# Reshaping a nanobody's interface with an HD/PDEase domain protein

The starting design was a nanobody (VHH) set against a patch of helices and loops on its target, an HD/PDEase domain-containing protein from a marine sediment metagenome. All structures and binding outcomes here were computed, with no affinity measurements behind them.

Target sequence: MIQVDRARALAQIAHAGQKYGKEDYFEAHVSEVARRVEKATKHVYGSDHVIVAYLHDIVEDTAVTLDHLVDFGFGPEIVKSVDALTRRTGEEYFDYIERVKADDRFAPFVKYCDLEANINRNTKPSLIERNKKALDILHHAMTW

Starting nanobody: EVQLVESGGGLVQAGGSLRLSCVASGITISLEFTAWYRQPPGNERDWVATIVGGKIRNADSVKGRFTVSRDNAKNTLYLQMNSLEPEDTATYYCWDAFTFIWGQGTLVTVSS

The two are predicted to dock like this:
Amino acid sequence: MIQVDRARALAQIAHAGQKYGKEDYFEAHVSEVARRVEKATKHVYGSDHVIVAYLHDIVEDTAVTLDHLVDFGFGPEIVKSVDALTRRTGEEYFDYIERVKADDRFAPFVKYCDLEANINRNTKPSLIERNKKALDILHHAMTW
Amino acid sequence: EVQLVESGGGLVQAGGSLRLSCVASGITISLEFTAWYRQPPGNERDWVATIVGGKIRNADSVKGRFTVSRDNAKNTLYLQMNSLEPEDTATYYCWDAFTFIWGQGTLVTVSS
């Protein structure tokens, strides 16, 4: 509960002023991913998936570091999953997806919801196809 | 106990400048995760600027006119406000995401 509020607050100010198309990035993307994750997990898992959802782009797209997340009080499994969700410079996309899949906690499901949200907004056929392939890879990991 | 105290507000003519301060006291890790908001009379609070991990972002309405800075030795966040317009009239608040604490606000009035 309090950790979800902390994650939301940090993500809101860290992404402030960023855009997703013409919309506010935090409201249109980060919050939407968190909503999808919360809807799917609230009766099955605790709140840690929702915490990771709020934080999933924070290291990649903002000045927030993994060390900042530790200092902010997030547990090691949350920080590990955020790290897994953070694509490295020069990392091939499907190598990144395989690294996300290998996270044994929160990252695969959060990324699945992230990709679903992105597909609903993308119009480029090559991005839609790439994202559908990534969804397939992650779906098989989550059906076990 | 952690507190945020804004100061530096006042009456200024259009085109003028003010520097607002936000001083943190008590147990605080840093002002690295803070924001400035403002509430114009009769309106909702509006985002003005953030500082997160040393990176500063400003709302479009104040870009180029307002600058955020920090003095870690004094646990103080600053908002330098230049080229003030009557539309900048508001109570200005600092807010810390780490502690969830708002300051009490400092009033800025910009006259024609």

Numbering runs sequentially along each chain, not by an antibody scheme. The binder's T50 and V52 in CDR2, with W95 and A97 in CDR3, surrounded target I13. In CDR1, F33 lay against target L10, H68 and F72. Further along CDR3, F98 met target F72, and F100 covered target D5, R6 and A9. Framework W47 rested on target A16 and G17, while K55 and R57 in CDR2 reached target A63 and Q18, respectively.

## F98K

The first variant put lysine in place of F98, whose ring lay against target F72. It ranked about level with the starting design, which remained the current lead. K98 still touched target F72, and its backbone hydrogen-bonded to target R6. Lysine's long hydrocarbon stem may have stood in for the ring.

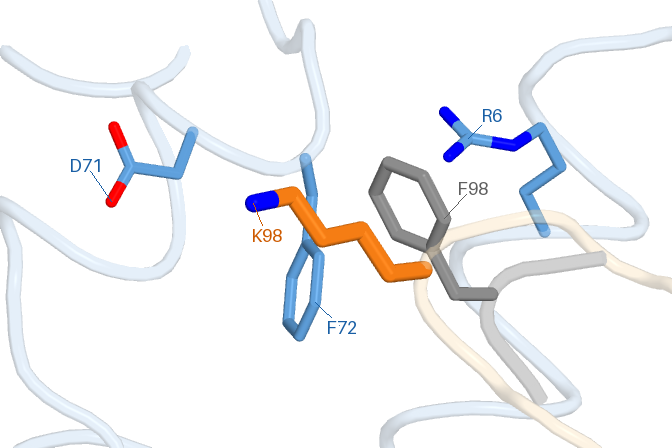
F98K beside target R6, D71 and F72, with the old side chain gray, the new one orange and target residues blue. Throughout, dashed lines are the polar contacts of just the one model drawn; a bond that most other predictions lack is treated as absent in the text.

## K55E+A97V

This variant reversed the charge of K55, next to target A63, and enlarged A97, which touched target I13. The modelled interaction got stronger, and both substitutions were carried forward. E55 stayed against target A63, while V97 reached target A9, L10, I13 and F72. Binder R57 also gained hydrogen bonds to the target backbone at A14 and A16. Better filling of a hydrophobic hollow is a plausible cause, but neither substitution was tested alone.

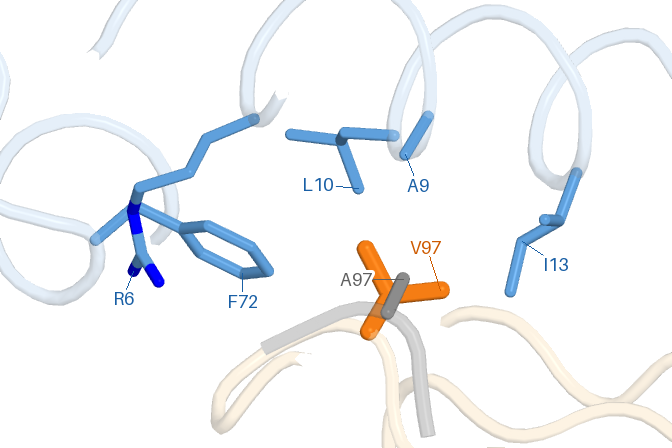
A97V among target R6, A9, L10, I13 and F72.

## R57N

R57, now bonded to the backbone of target A14 and A16 and resting on target Q18, was shortened to asparagine. Predicted binding hardly changed, and the current lead kept arginine. N57 only grazed target A16. The lost bonds may have been worth little overall, as often happens where water competes for polar groups.

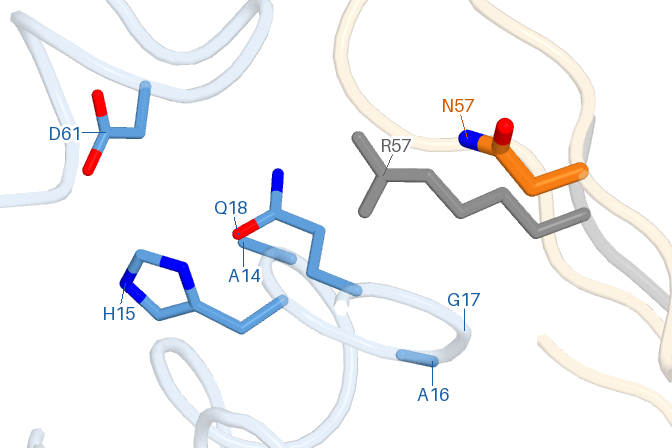
R57N beside target residues A14 to Q18 and D61.

## E32D+R57D

Aspartate replaced both E32, which only brushed target H68, and R57, with its bonds to the target backbone. The pair ranked far worse and was dropped. The binder could not be placed reliably, leaving no contacts to interpret. A negative charge facing backbone carbonyls could be unfavorable, though E32D may have contributed too.

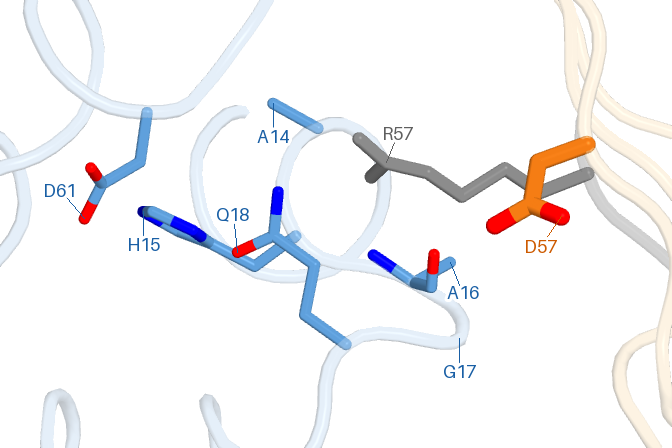
R57D with target residues A14 to Q18 and D61.

## F33L

Leucine was tried at F33, whose ring spanned target L10, H68 and F72. A large predicted loss followed, so phenylalanine stayed. No dependable bound arrangement emerged. Leucine is also hydrophobic, which suggests that the ring's size or flatness mattered.

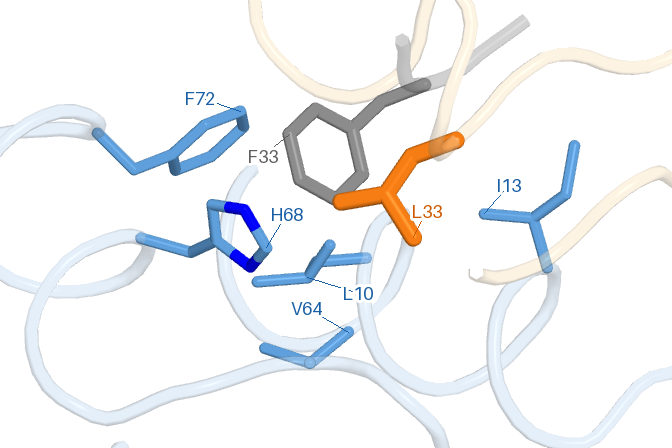
F33L among target L10, I13, V64, H68 and F72.

## G53V

G53 in CDR2, which made only glancing contact with target A63, became valine. This variant ranked far higher and became the current lead. V53 settled against target A63 and H68, and the binder's framework Y37 gained a hydrogen bond to target Q12. The added side chain probably filled empty space and may have helped seat the whole binding face.

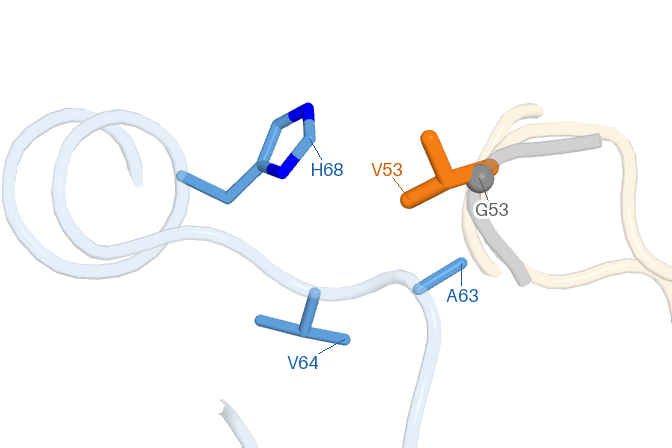
G53V next to target A63, V64 and H68.

## T28N

Asparagine replaced T28, a CDR1 residue with no lasting hold on the target. The ranking was essentially unchanged, and the substitution was not kept. N28 found no consistent partner either, as might be expected of a polar swap outside the interface.

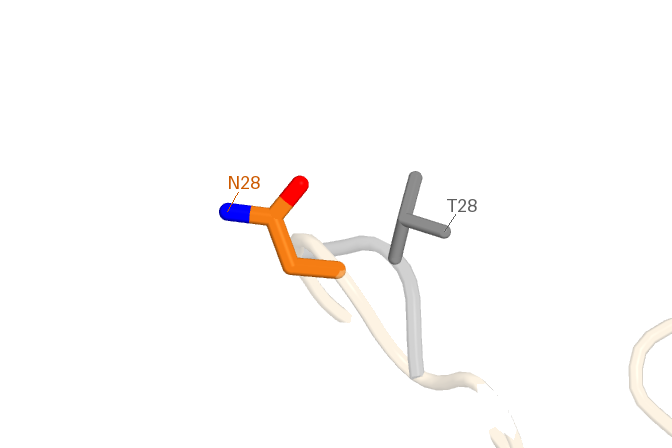
T28N, with no target residue near enough to draw.

## L31F

L31, another CDR1 residue without sustained target contact, was changed to phenylalanine. The variant was predicted to bind better and took over as the current lead. F31 also stayed off the target, so the contacts did not explain the gain. An effect on the loop's shape is possible.

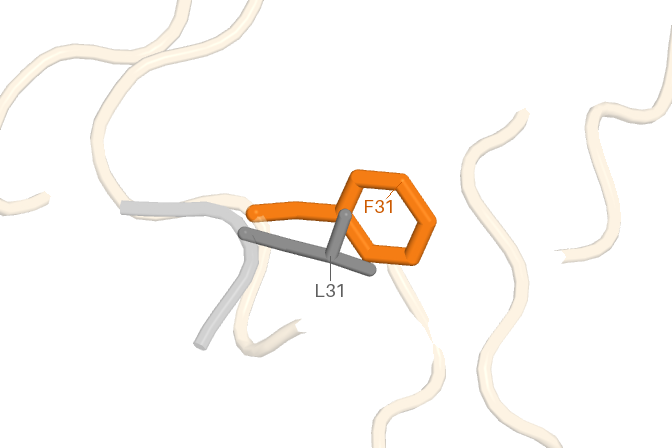
L31F, with no target residue within drawing range.

## F98V

In the current lead, F98 lay against target D71 as well as F72, and its backbone hydrogen-bonded to target R6. Replacing it with valine ranked lower, so the ring was retained. V98 lost target D71 but kept the other contacts, while binder V53 lost a contact it had acquired with target V64. Valine was probably too short to cover the same surface.

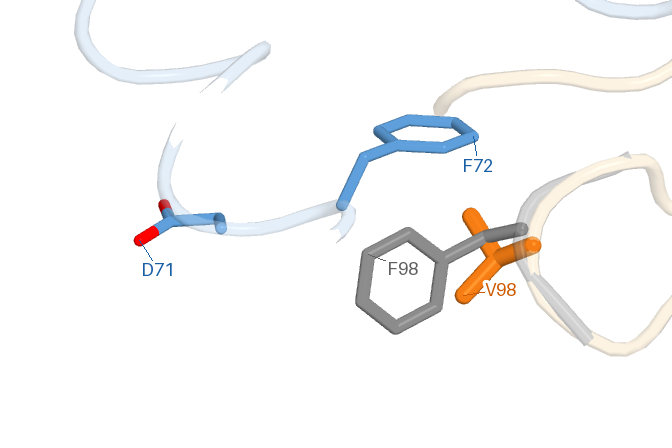
F98V beside target D71 and F72.

## T50M

T50, which sat against target I13, was lengthened to methionine. The modelled interaction became much weaker, and the variant was set aside. M50 touched target A16 as well as I13, but binder Y37, R57 and W95 lost target Q12, Q18 and I13, respectively. The extra bulk seems to have bought a local contact by displacing others.

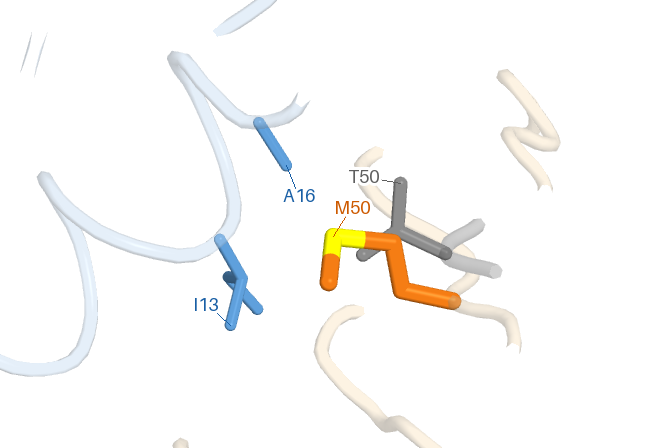
T50M next to target I13 and A16.

## V97I

Isoleucine added one carbon to V97, which nestled among target A9, L10, I13 and F72. The result was a predicted loss, and valine stayed. I97 touched the same residues, so the contacts offered no explanation, although valine may already have filled the available room.

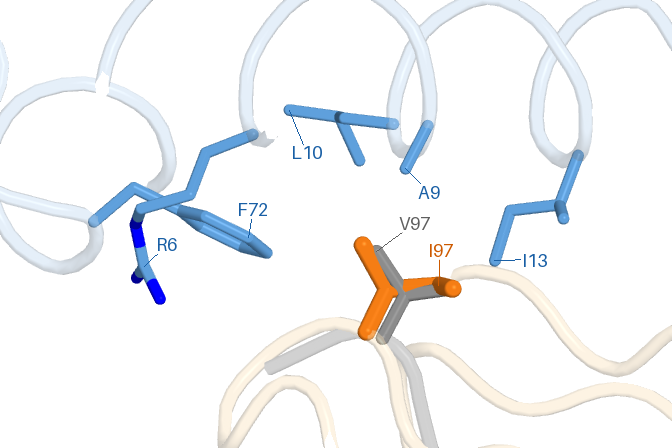
V97I among target R6, A9, L10, I13 and F72.

## F33M

Methionine took the place of F33, the ring lying across target L10, H68 and F72. It ranked far below the current lead and was discarded. M33 held only target H68. Binder A35 picked up target I13, but Y37 lost target Q12 and V53 lost target V64. A flexible chain apparently could not bridge the patch as a broad ring did.

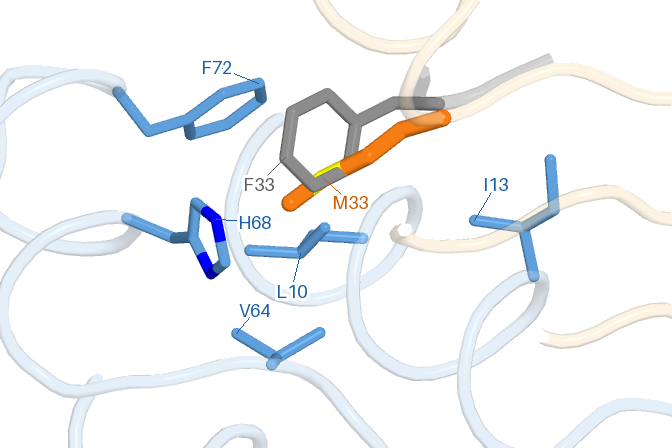
F33M with target L10, I13, V64, H68 and F72.

## T50F

This variant placed phenylalanine at T50, beside target I13. It was predicted to bind much worse, so threonine remained. Like methionine, F50 added target A16 while binder Y37, R57 and W95 lost the same contacts as before. Two differently shaped large residues giving one pattern pointed to a lack of space.

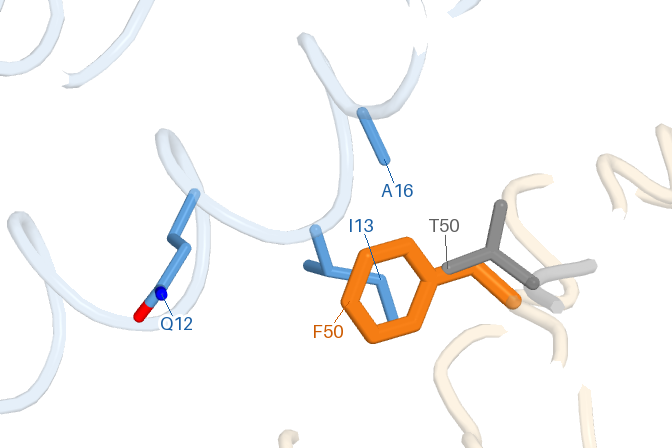
T50F beside target Q12, I13 and A16.

## T34G

T34 in CDR1, only marginally in contact with target I13, was reduced to glycine. The ranking fell sharply, and the current lead stood. G34 still skimmed target I13, but hydrogen bonds from binder Y37 to target Q12 and from binder R57 to target A14 disappeared. Threonine may have braced the backbone next to binder F33, which glycine would loosen.

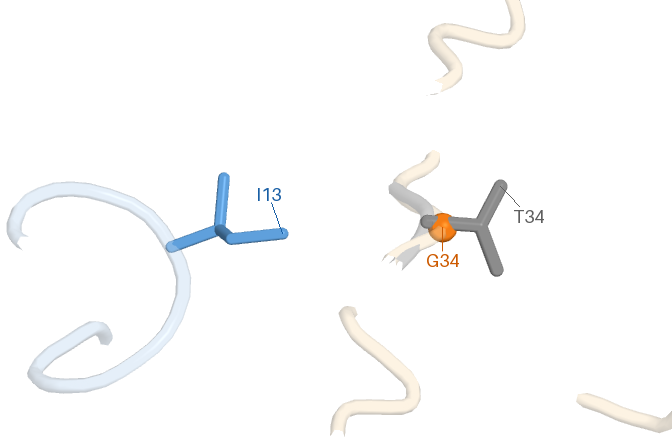
T34G near target I13.

## F33L with G53V and L31F present

Leucine again replaced F33, which still covered target L10, H68 and F72. Once more it ranked far worse and was rejected. This time the contacts could be read: L33 kept only target L10, while binder Y37, V53 and V97 lost target Q12, V64 and A9, respectively. The intervening gains apparently could not make up for the missing ring.

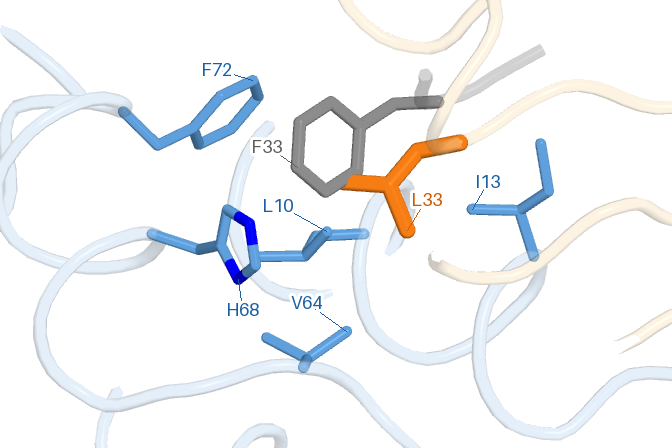
F33L surrounded by target L10, I13, V64, H68 and F72.

## T34V+V97L

Valine replaced T34, at the fringe of target I13, and leucine replaced V97, amid target A9, L10, I13 and F72. The predicted loss was large, and neither was kept. Both positions retained their contacts, yet binder Y37 lost its bond to target Q12. Either the missing hydroxyl or leucine's bulk could have shifted the fit, and this variant could not separate them.

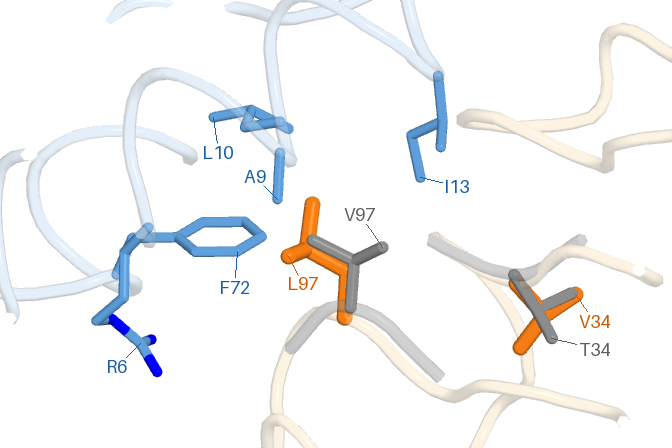
T34V+V97L with target R6, A9, L10, I13 and F72.

## F98I

Isoleucine was substituted for F98, which rested on target D71 and F72. The modelled interaction got far weaker, leaving the current lead in place. I98 kept target F72 and the backbone bond to target R6 but missed target D71, and binder Y37 let go of target Q12. Side chains that branch near the backbone may fit poorly here, since the longer, unbranched lysine was tolerated, albeit in the starting design.

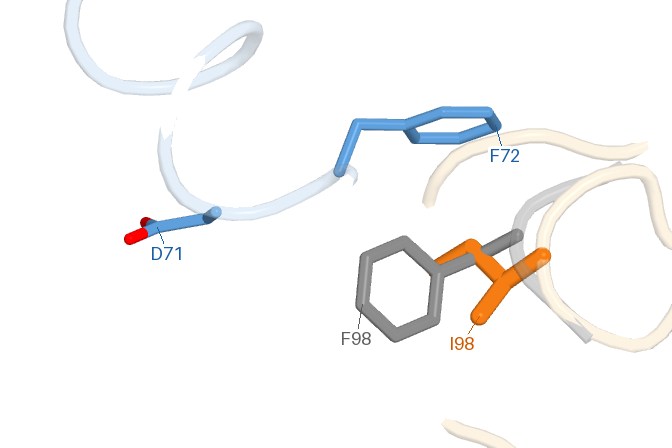
F98I beside target D71 and F72.

## F33N+F98W

F33, on target L10, H68 and F72, became asparagine, while F98, on target D71 and F72, became tryptophan. The combination ranked far lower and was not adopted. N33 touched only target F72, and W98 leaned on target R6 without the backbone bond. Binder E55 and F100 gained target A63 and R6, respectively, but Y37, R57 and W95 lost target Q12, Q18 and A9. Given the other F33 variants, removing that ring might have sufficed, so tryptophan's own effect remained unknown.

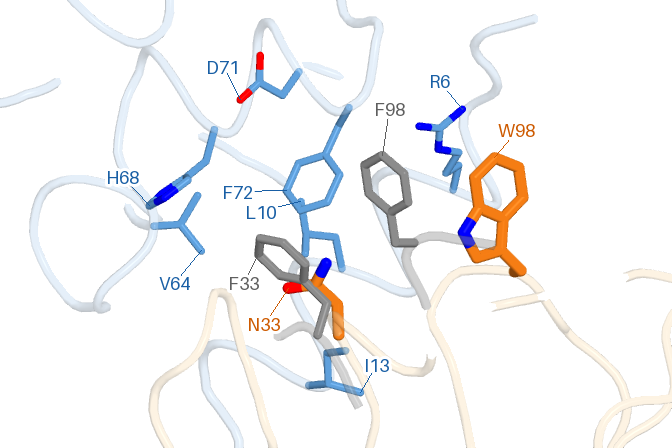
F33N+F98W among target R6, L10, I13, V64, H68, D71 and F72.

## The resulting design and what the target favored

The best design carried L31F+G53V+K55E+A97V. It ranked far above the start, and its interface was predicted with confidence.

Final nanobody: EVQLVESGGGLVQAGGSLRLSCVASGITISFEFTAWYRQPPGNERDWVATIVVGEIRNADSVKGRFTVSRDNAKNTLYLQMNSLEPEDTATYYCWDVFTFIWGQGTLVTVSS

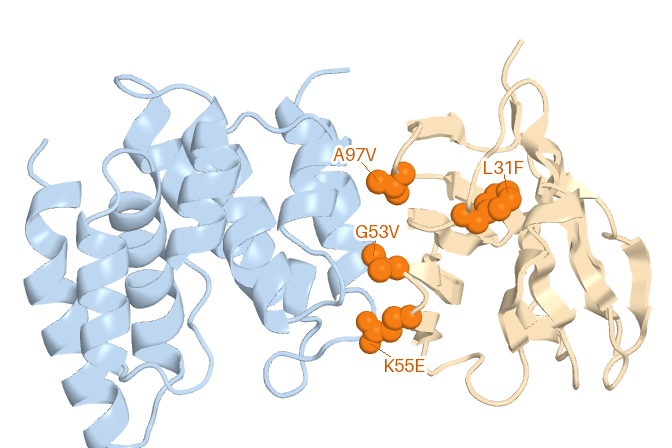
The whole final complex, with the target pale blue, the binder pale orange and side chains that differ from the start as orange spheres.

The predictions favored a closely fitted, largely hydrophobic surface over target A9, L10, I13, H68 and F72. On the binder, that meant phenylalanine at 33 and 98, compact threonine at 50, and valine at 53 and 97, alongside the unvaried W47, V52, W95 and F100. T34 and F31 were also preferred despite little or no target contact, whereas E55 had no steady contact in the final model and no demonstrated benefit of its own.

Among polar contacts, the bond from binder Y37 to target Q12 looked like a sign of good seating: once it had formed, it vanished in every large predicted loss. Binder position 57 accepted arginine or asparagine, while aspartate there remained suspect. The predictions argued against removing the ring at binder position 33, adding bulk at 50, going beyond valine at 97, putting valine or isoleucine at 98, and placing glycine at 34.